# Designing a minibinder against an archaeal DUF134 protein

The target was a DUF134 domain-containing protein from Archaea: MRRRRRGRRGRLPIQPKIREEPETKKLVPEPIQDETVILLEAAEFEAMRLVDFEGMYQEEAGGQMGVSRGTIWRLLQSGRIKVIKSILEGRPLLLKSDE

The starting design was a 74-residue minibinder: SYRFRFIAEDDDGDRFIFTMVINEDGDGATLDFSYRPADEDASEDDEDFKFFLAIFKTLYNKFKKTLLKIIKKQ

A model of the two together, with the target as the first chain:
């Protein structure tokens, strides 16, 4: 990629939001106790999928995601807390998917 | 027992009913899951259910005492 272009044409004010999709997955407690949504980021989702669902060691997951093991550890800690909060606080959990 | 019920919904509007029950028995506590599609055709999205089930089971098994303490205080 190159850039030489400062905010040239690529930053036109009418640059459209091309493909915004509604949330593709959500987990909604019944009853909802707090309507404040918890947003689970795609990287947090992927780290938990590799480690907690697929059973990979954190170093292996880092290799697949192209990040360090320490980054995996931070993603897991953040994502796991969000899932726990959704359960205990009765808050909807919104998952970003498709990437 | 402690019961948590969720409606999982994908971007097509297909819904899955997911229930987690934490039972206390004479030796401690156990975790049971049940789930079903709200619509027969929604079974095609089973990977999301497997993900949620695996995550809840993993978190419960790893943090059982802490989770039970928090739940009992509510």
């Amino acid at each position: 990629m190159r850039r030489r272009r400062r905010g040239r044409r690529g930053r036109l004010p009418i640059q459209p939001k091309i493909r915004e999709e509604p949330e593709t997955k959500k987990l909604v407690p019944e009853p909802i106790q707090d309507e404040t949504v918890i947003l689970l980021e795609a990287a947090e989702f992927e780290a938990m999928r590799l480690v907690d669902f697929e059973g990979m060691y954190q170093e292996e997951a880092g290799g697949q995601m192209g990040v360090s093991r320490g980054t995996i550890w931070r993603l897991l800690q953040s994502g796991r807390i969000k899932v726990i909060k959704s359960i205990l606080e009765g808050r909807p959990l919104l998952l970003k998917s498709d990437e | 027992s402690y019961r948590f019920r969720f409606i999982a919904e994908d971007d097509d509007g297909d819904r899955f009913i997911f229930t987690m029950v934490i039972n206390e028995d004479g030796d401690g506590a156990t975790l049971d899951f049940s789930y079903r599609p709200a619509d027969e055709d929604a079974s095609e999205d089973d990977e999301d259910f497997k993900f949620f089930l695996a995550i809840f089971k993993t978190l419960y098994n790893k943090f059982k005492k802490t989770l039970l303490k928090i739940i009992k205080k509510q």

The site combined an exposed strand edge with a helical face. The binder's first strand paired with target K26, V28 and E30, while its helix lay across target residues including F45, M48, F53, V83 and L88.

All structures and binding outcomes here were computed, not measured. Each round applied replacements to the incumbent, the best design up to that point.

## Round 1

A8I with F52W was predicted to be advantageous. Binder A8 had only grazed the target strand, whereas isoleucine packed against target L27. Binder F52 had rested on L27 alone, and tryptophan also reached target V83, L93 and L95. Filling this hydrophobic patch plausibly outweighed the lost salt bridge between binder K62 and target D52. Both replacements were carried forward.

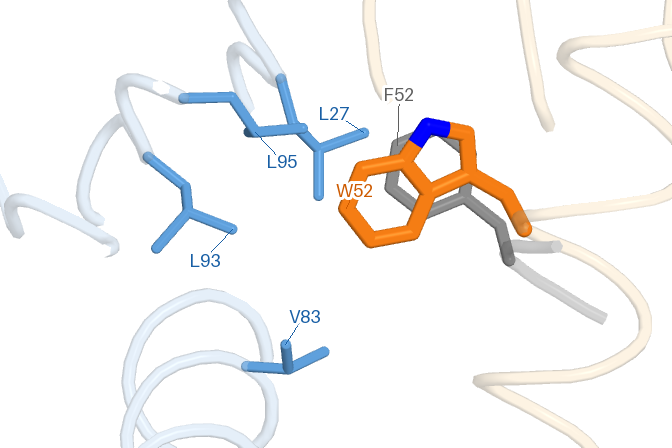
F52W with target L27, V83, L93 and L95, showing the old side chain in gray, the new in orange and target residues in blue. In every panel, a dashed line is a polar contact in that particular model; the text follows the consensus of the predictions, so the two can differ.

## Round 2

With F6N and D11S, predicted affinity decreased. Asparagine stayed against target L27, V28 and P29 but lacked phenylalanine's contact with I87. The serine gained packing on target P22. Putting a small polar group on a hydrophobic surface was the likelier cost.

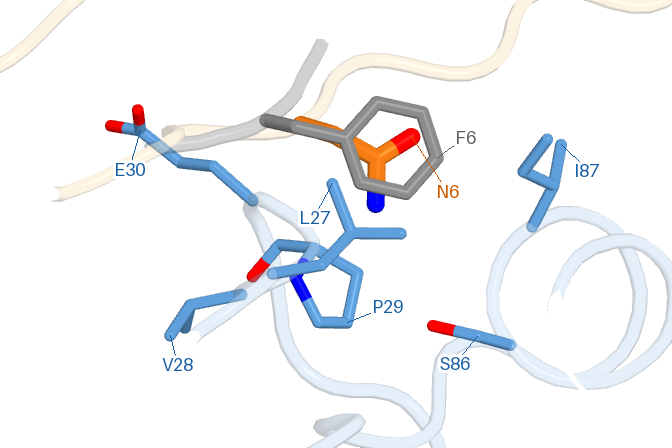
F6N with target L27, V28, P29 and I87.

## Round 3

I8E, E9D, D10E and D11N together came out behind in the prediction. The binder shifted, position 8 left target L27, and position 9 lost its backbone hydrogen bond to target K26. Binder E10 formed a salt bridge with K26, apparently too little to offset the loosened strand.

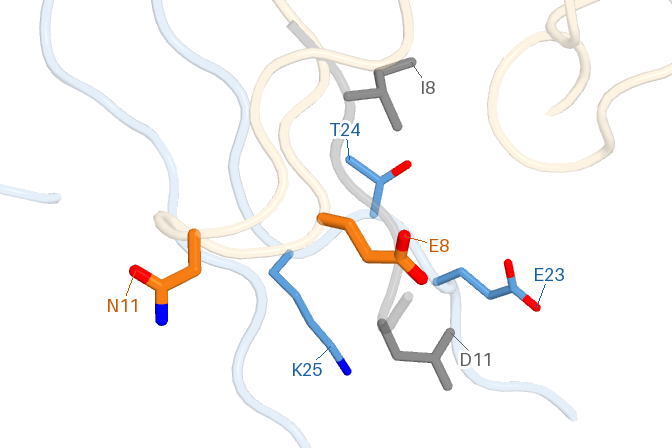
D11N and I8E near target E23, T24 and K25, with the old binder laid onto the new pose.

## Round 4

The variant carrying E9V and D48E ranked higher and became the incumbent. Valine kept the backbone bond to target K26 and added one to K25, perhaps because its branched side chain favors strands. At binder position 48, the longer glutamate traded a salt bridge with target K25 for hydrogen bonds and packing with T24, despite the nearby negative E23.

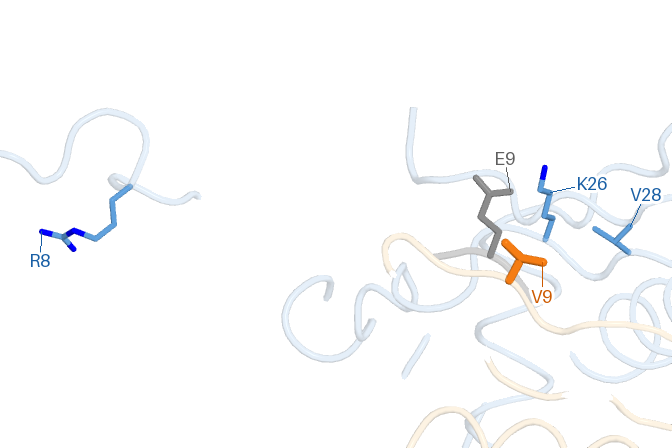
E9V with target R8, K26 and V28.

## Round 5

F4D, D11N, F51L and L59F were predicted to be severely damaging. No reliable pose emerged, so the new contacts were unknown. In the incumbent, binder F4 had covered target I87 and L88, D11 had paired with target K25, and F51 and L59 had packed on the target helices. Any of these could have been disrupted.

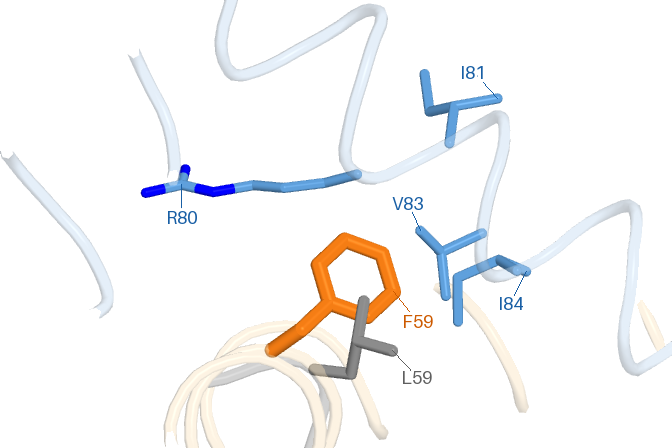
L59F near target R80, V83 and I84, with the variant laid onto the earlier design's pose.

## Round 6

Predicted affinity was much lower with F4R and F56Y. Arginine kept contact with target I87 and bonded to its backbone, but left L88. Tyrosine retained target L27 and lost I87, while binder V9 lost its backbone bond to target K25. This hydrophobic patch seemed poorly suited to added polarity.

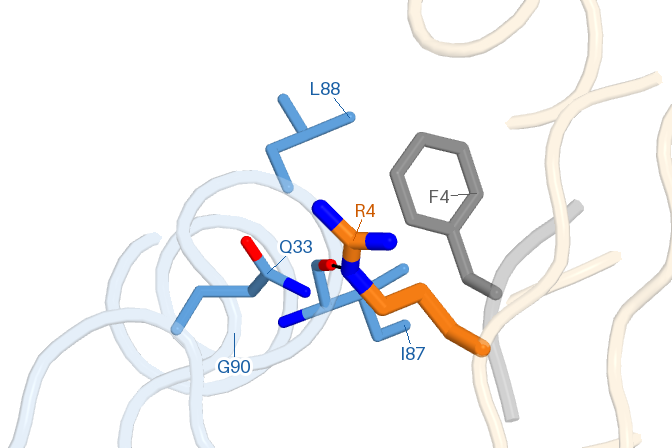
F4R with target Q33, I87 and L88.

## Round 7

F6Y plus I70M ranked lower. Tyrosine hydrogen-bonded to the backbone of target S86 and I87 but gave up L27, and binder F4 slipped off target L88. Methionine touched L88 as isoleucine had. The new polar contacts may not have repaid the lost packing.

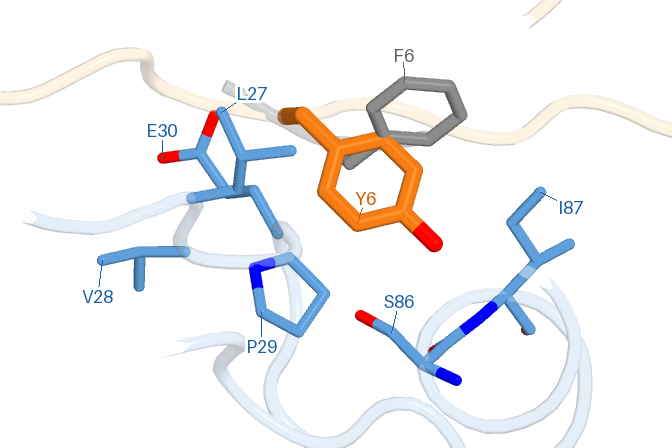
F6Y with target L27, P29, S86 and I87.

## Round 8

After F6W and I8F, predicted affinity decreased sharply. Tryptophan kept the old contacts and added target V28, while phenylalanine held target L27 but lost T24. Binder F4 left target L88, and binder E48 no longer packed on T24. The larger rings may have crowded their neighbors.

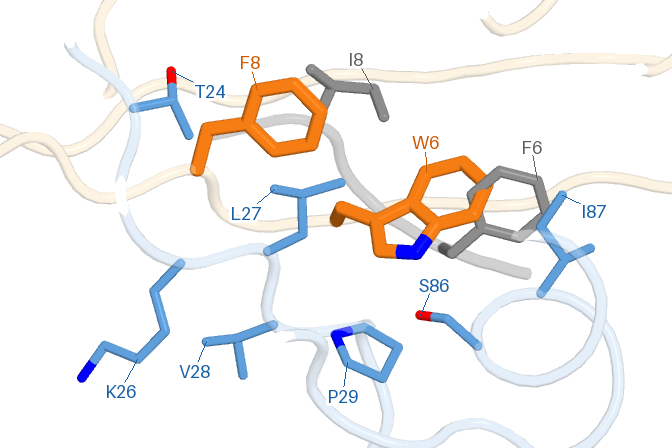
F6W and I8F with target T24, L27, V28, P29 and I87.

## Round 9

F4R, V9L, D11E and F51L came out far behind in the prediction. Binder L9, E11 and L51 preserved their predecessors' contacts, with L9 also reaching target V28. Arginine hydrogen-bonded to target Q33 and the I87 backbone but packed on neither I87 nor L88. Shared with round 6, F4R was the leading suspect.

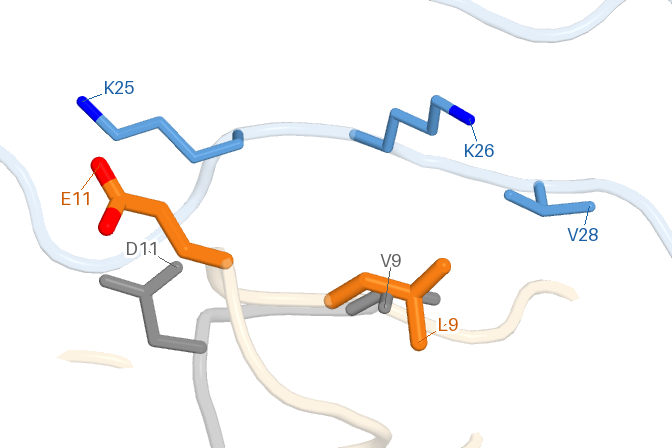
V9L and D11E with target K25, K26 and V28.

## Round 10

Combining E48S and F51Y was predicted to be damaging. Tyrosine stayed on target F45, R49 and F53 and added a hydrogen bond to E20. Serine, probably too short, lost glutamate's bonds to target T24. Binder F63 and L67 also came away from target I84.

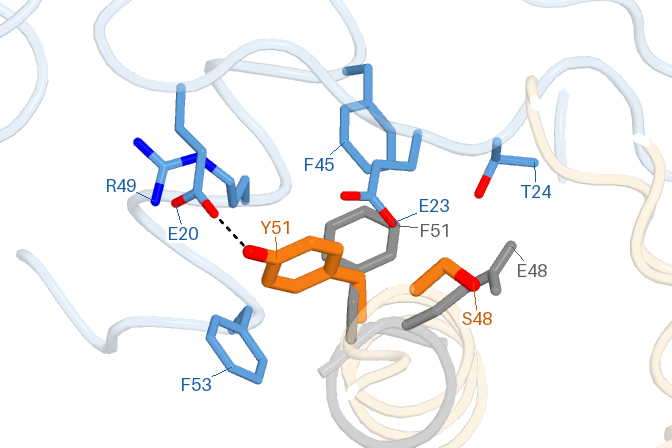
F51Y and E48S with target E20, T24, F45, R49 and F53.

## Round 11

With D11I, D12K, F63Y and I70K, predicted affinity increased, and all four were kept. Tyrosine preserved packing on target R80 and I84 while adding a hydrogen bond to Q77, a plausible use of its hydroxyl. Isoleucine replaced a salt bridge to target K25 with packing. Binder K70 still leaned on target L88, and position 12 remained without steady contact. No replacement could be credited individually.

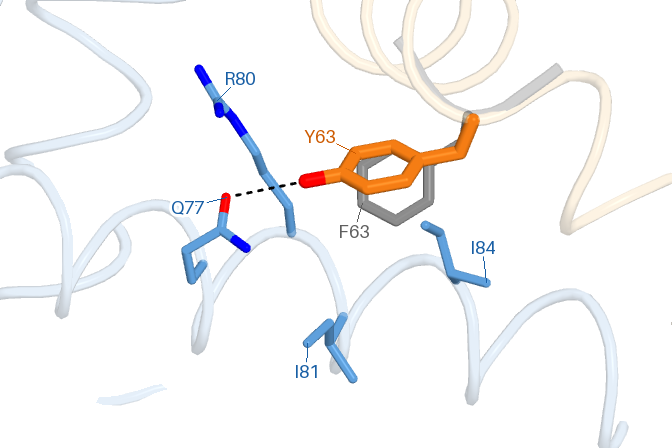
F63Y with target Q77, R80 and I84.

## Round 12

F4D, F6Y, I55M and L59F ranked far lower. The complex could not be modelled with confidence. All four original residues had packed on hydrophobic target side chains, including binder I55 on target M48. Round 5 had also included F4D and L59F, casting suspicion on both without separating them.

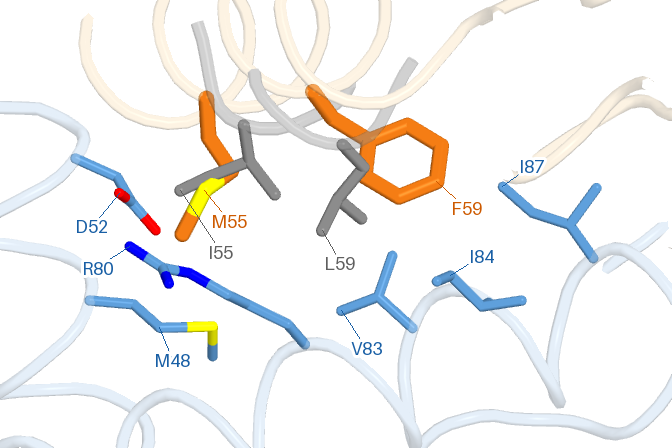
L59F and I55M near target M48, R80, V83 and I84.

## Round 13

For I7E with D10E, predicted affinity was much lower. Position 7 kept its backbone bond to target V28, and position 10 now only brushed target E23, T24 and K25. The pose shifted, however, and binder V9 lost its backbone bond to K25. Glutamate's weaker preference for strands might have contributed.

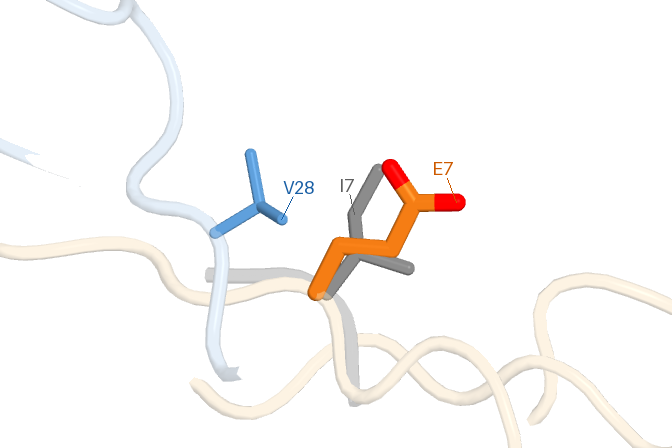
I7E beside target V28, with the old binder laid onto the new pose.

## Round 14

The set F4Y, F6W, I7W and F51D was predicted to be severely damaging. No dependable pose was available to explain why. It had added bulk along the pairing strand and placed a charge where binder F51 had covered target F45, R49 and F53.

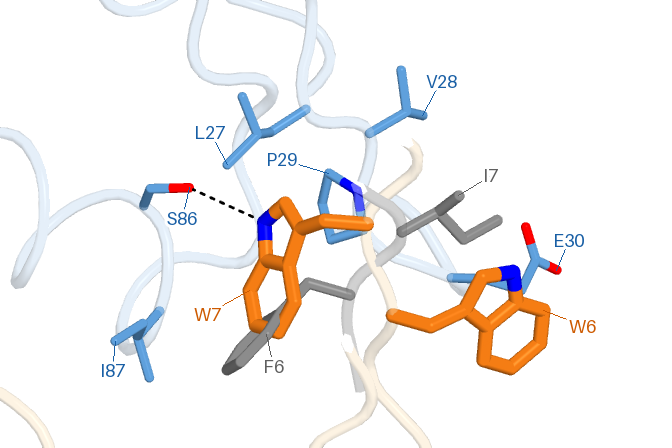
F6W and I7W near target L27, V28, P29 and I87.

## Round 15

F6K and T58R came out far behind in the prediction. Lysine abandoned target L27 and I87 and took over binder R5's backbone bond to target E30, suggesting that the strand had slipped in register. Binder F4 lost target I87 and L88. Arginine added a salt bridge to target D52, evidently without compensating.

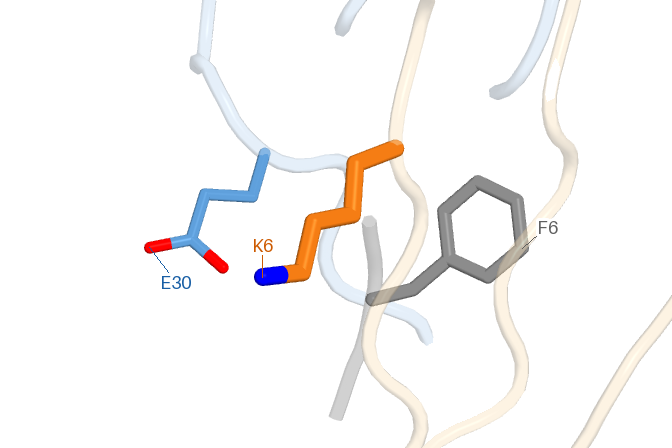
F6K beside target E30, with the old binder laid onto the new pose.

## Round 16

F6K, now with F51I, ranked lower than the incumbent. Isoleucine kept phenylalanine's contacts with target F45, R49 and F53. Lysine again moved to target E30, and binder F4 again lost its packing, pointing to F6K as the cause of the rearrangement.

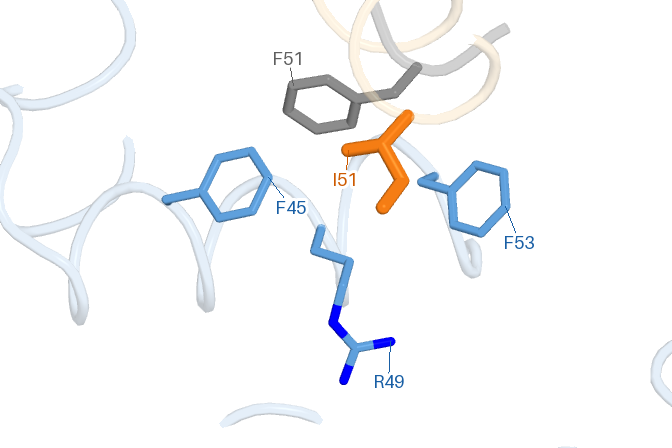
F51I with target F45, R49 and F53, with the old binder laid onto the new pose.

## Round 17

Predicted affinity decreased steeply with A54M and Y63Q. Methionine touched target F53 as alanine had, though binder K50 lost that contact. Glutamine kept target I84 but lost tyrosine's packing on R80 and hydrogen bond to Q77, suggesting that the ring had been useful.

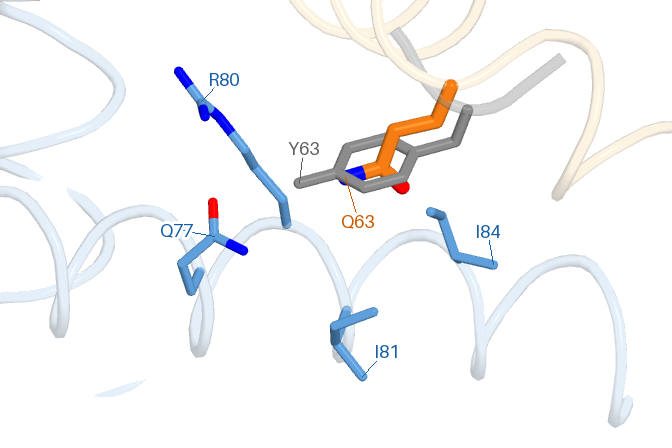
Y63Q with target Q77, R80 and I84.

## What the predictions favored

The best design came from round 11 and ranked far above the start, with a confidently predicted interface: SYRFRFIIVDIKGDRFIFTMVINEDGDGATLDFSYRPADEDASEDDEEFKFWLAIFKTLYNKYKKTLLKKIKKQ

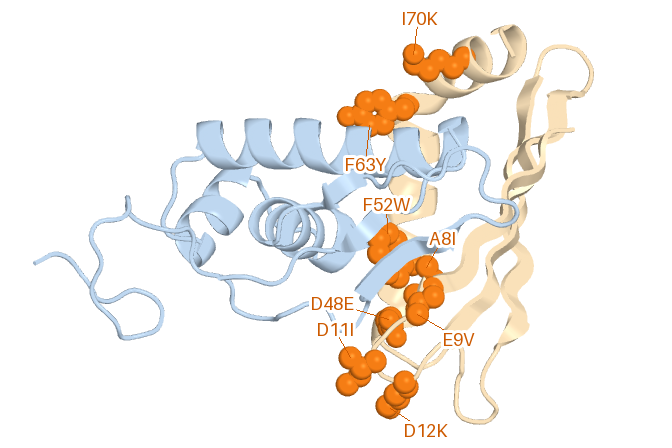
The final complex, with the target pale blue, the binder pale orange and side chains differing from the start as orange spheres.

It carried A8I, E9V, D11I, D12K, D48E, F52W, F63Y and I70K. Because replacements always came in groups, preferences at single positions remained inferences.

The predictions favored a binder strand paired with target K25, K26, V28 and E30, with branched hydrophobic residues at binder positions 7 to 9. Binder F4 and F6 covered target L27, I87 and L88, and every variant replacing either phenylalanine ranked lower.

Along the binder helix, they favored glutamate at 48 to reach target T24, tryptophan at 52 against target L27 and L95, and tyrosine at 63 to cover target R80 and I84 while bonding to Q77. Binder F51, I55, F56 and L59 supplied further hydrophobic packing.

The changes to avoid, by these predictions, were charged or polar groups on the target's L27, I87 and L88 patch, larger rings along the pairing strand, and new salt bridges gained at the expense of packing or backbone pairing.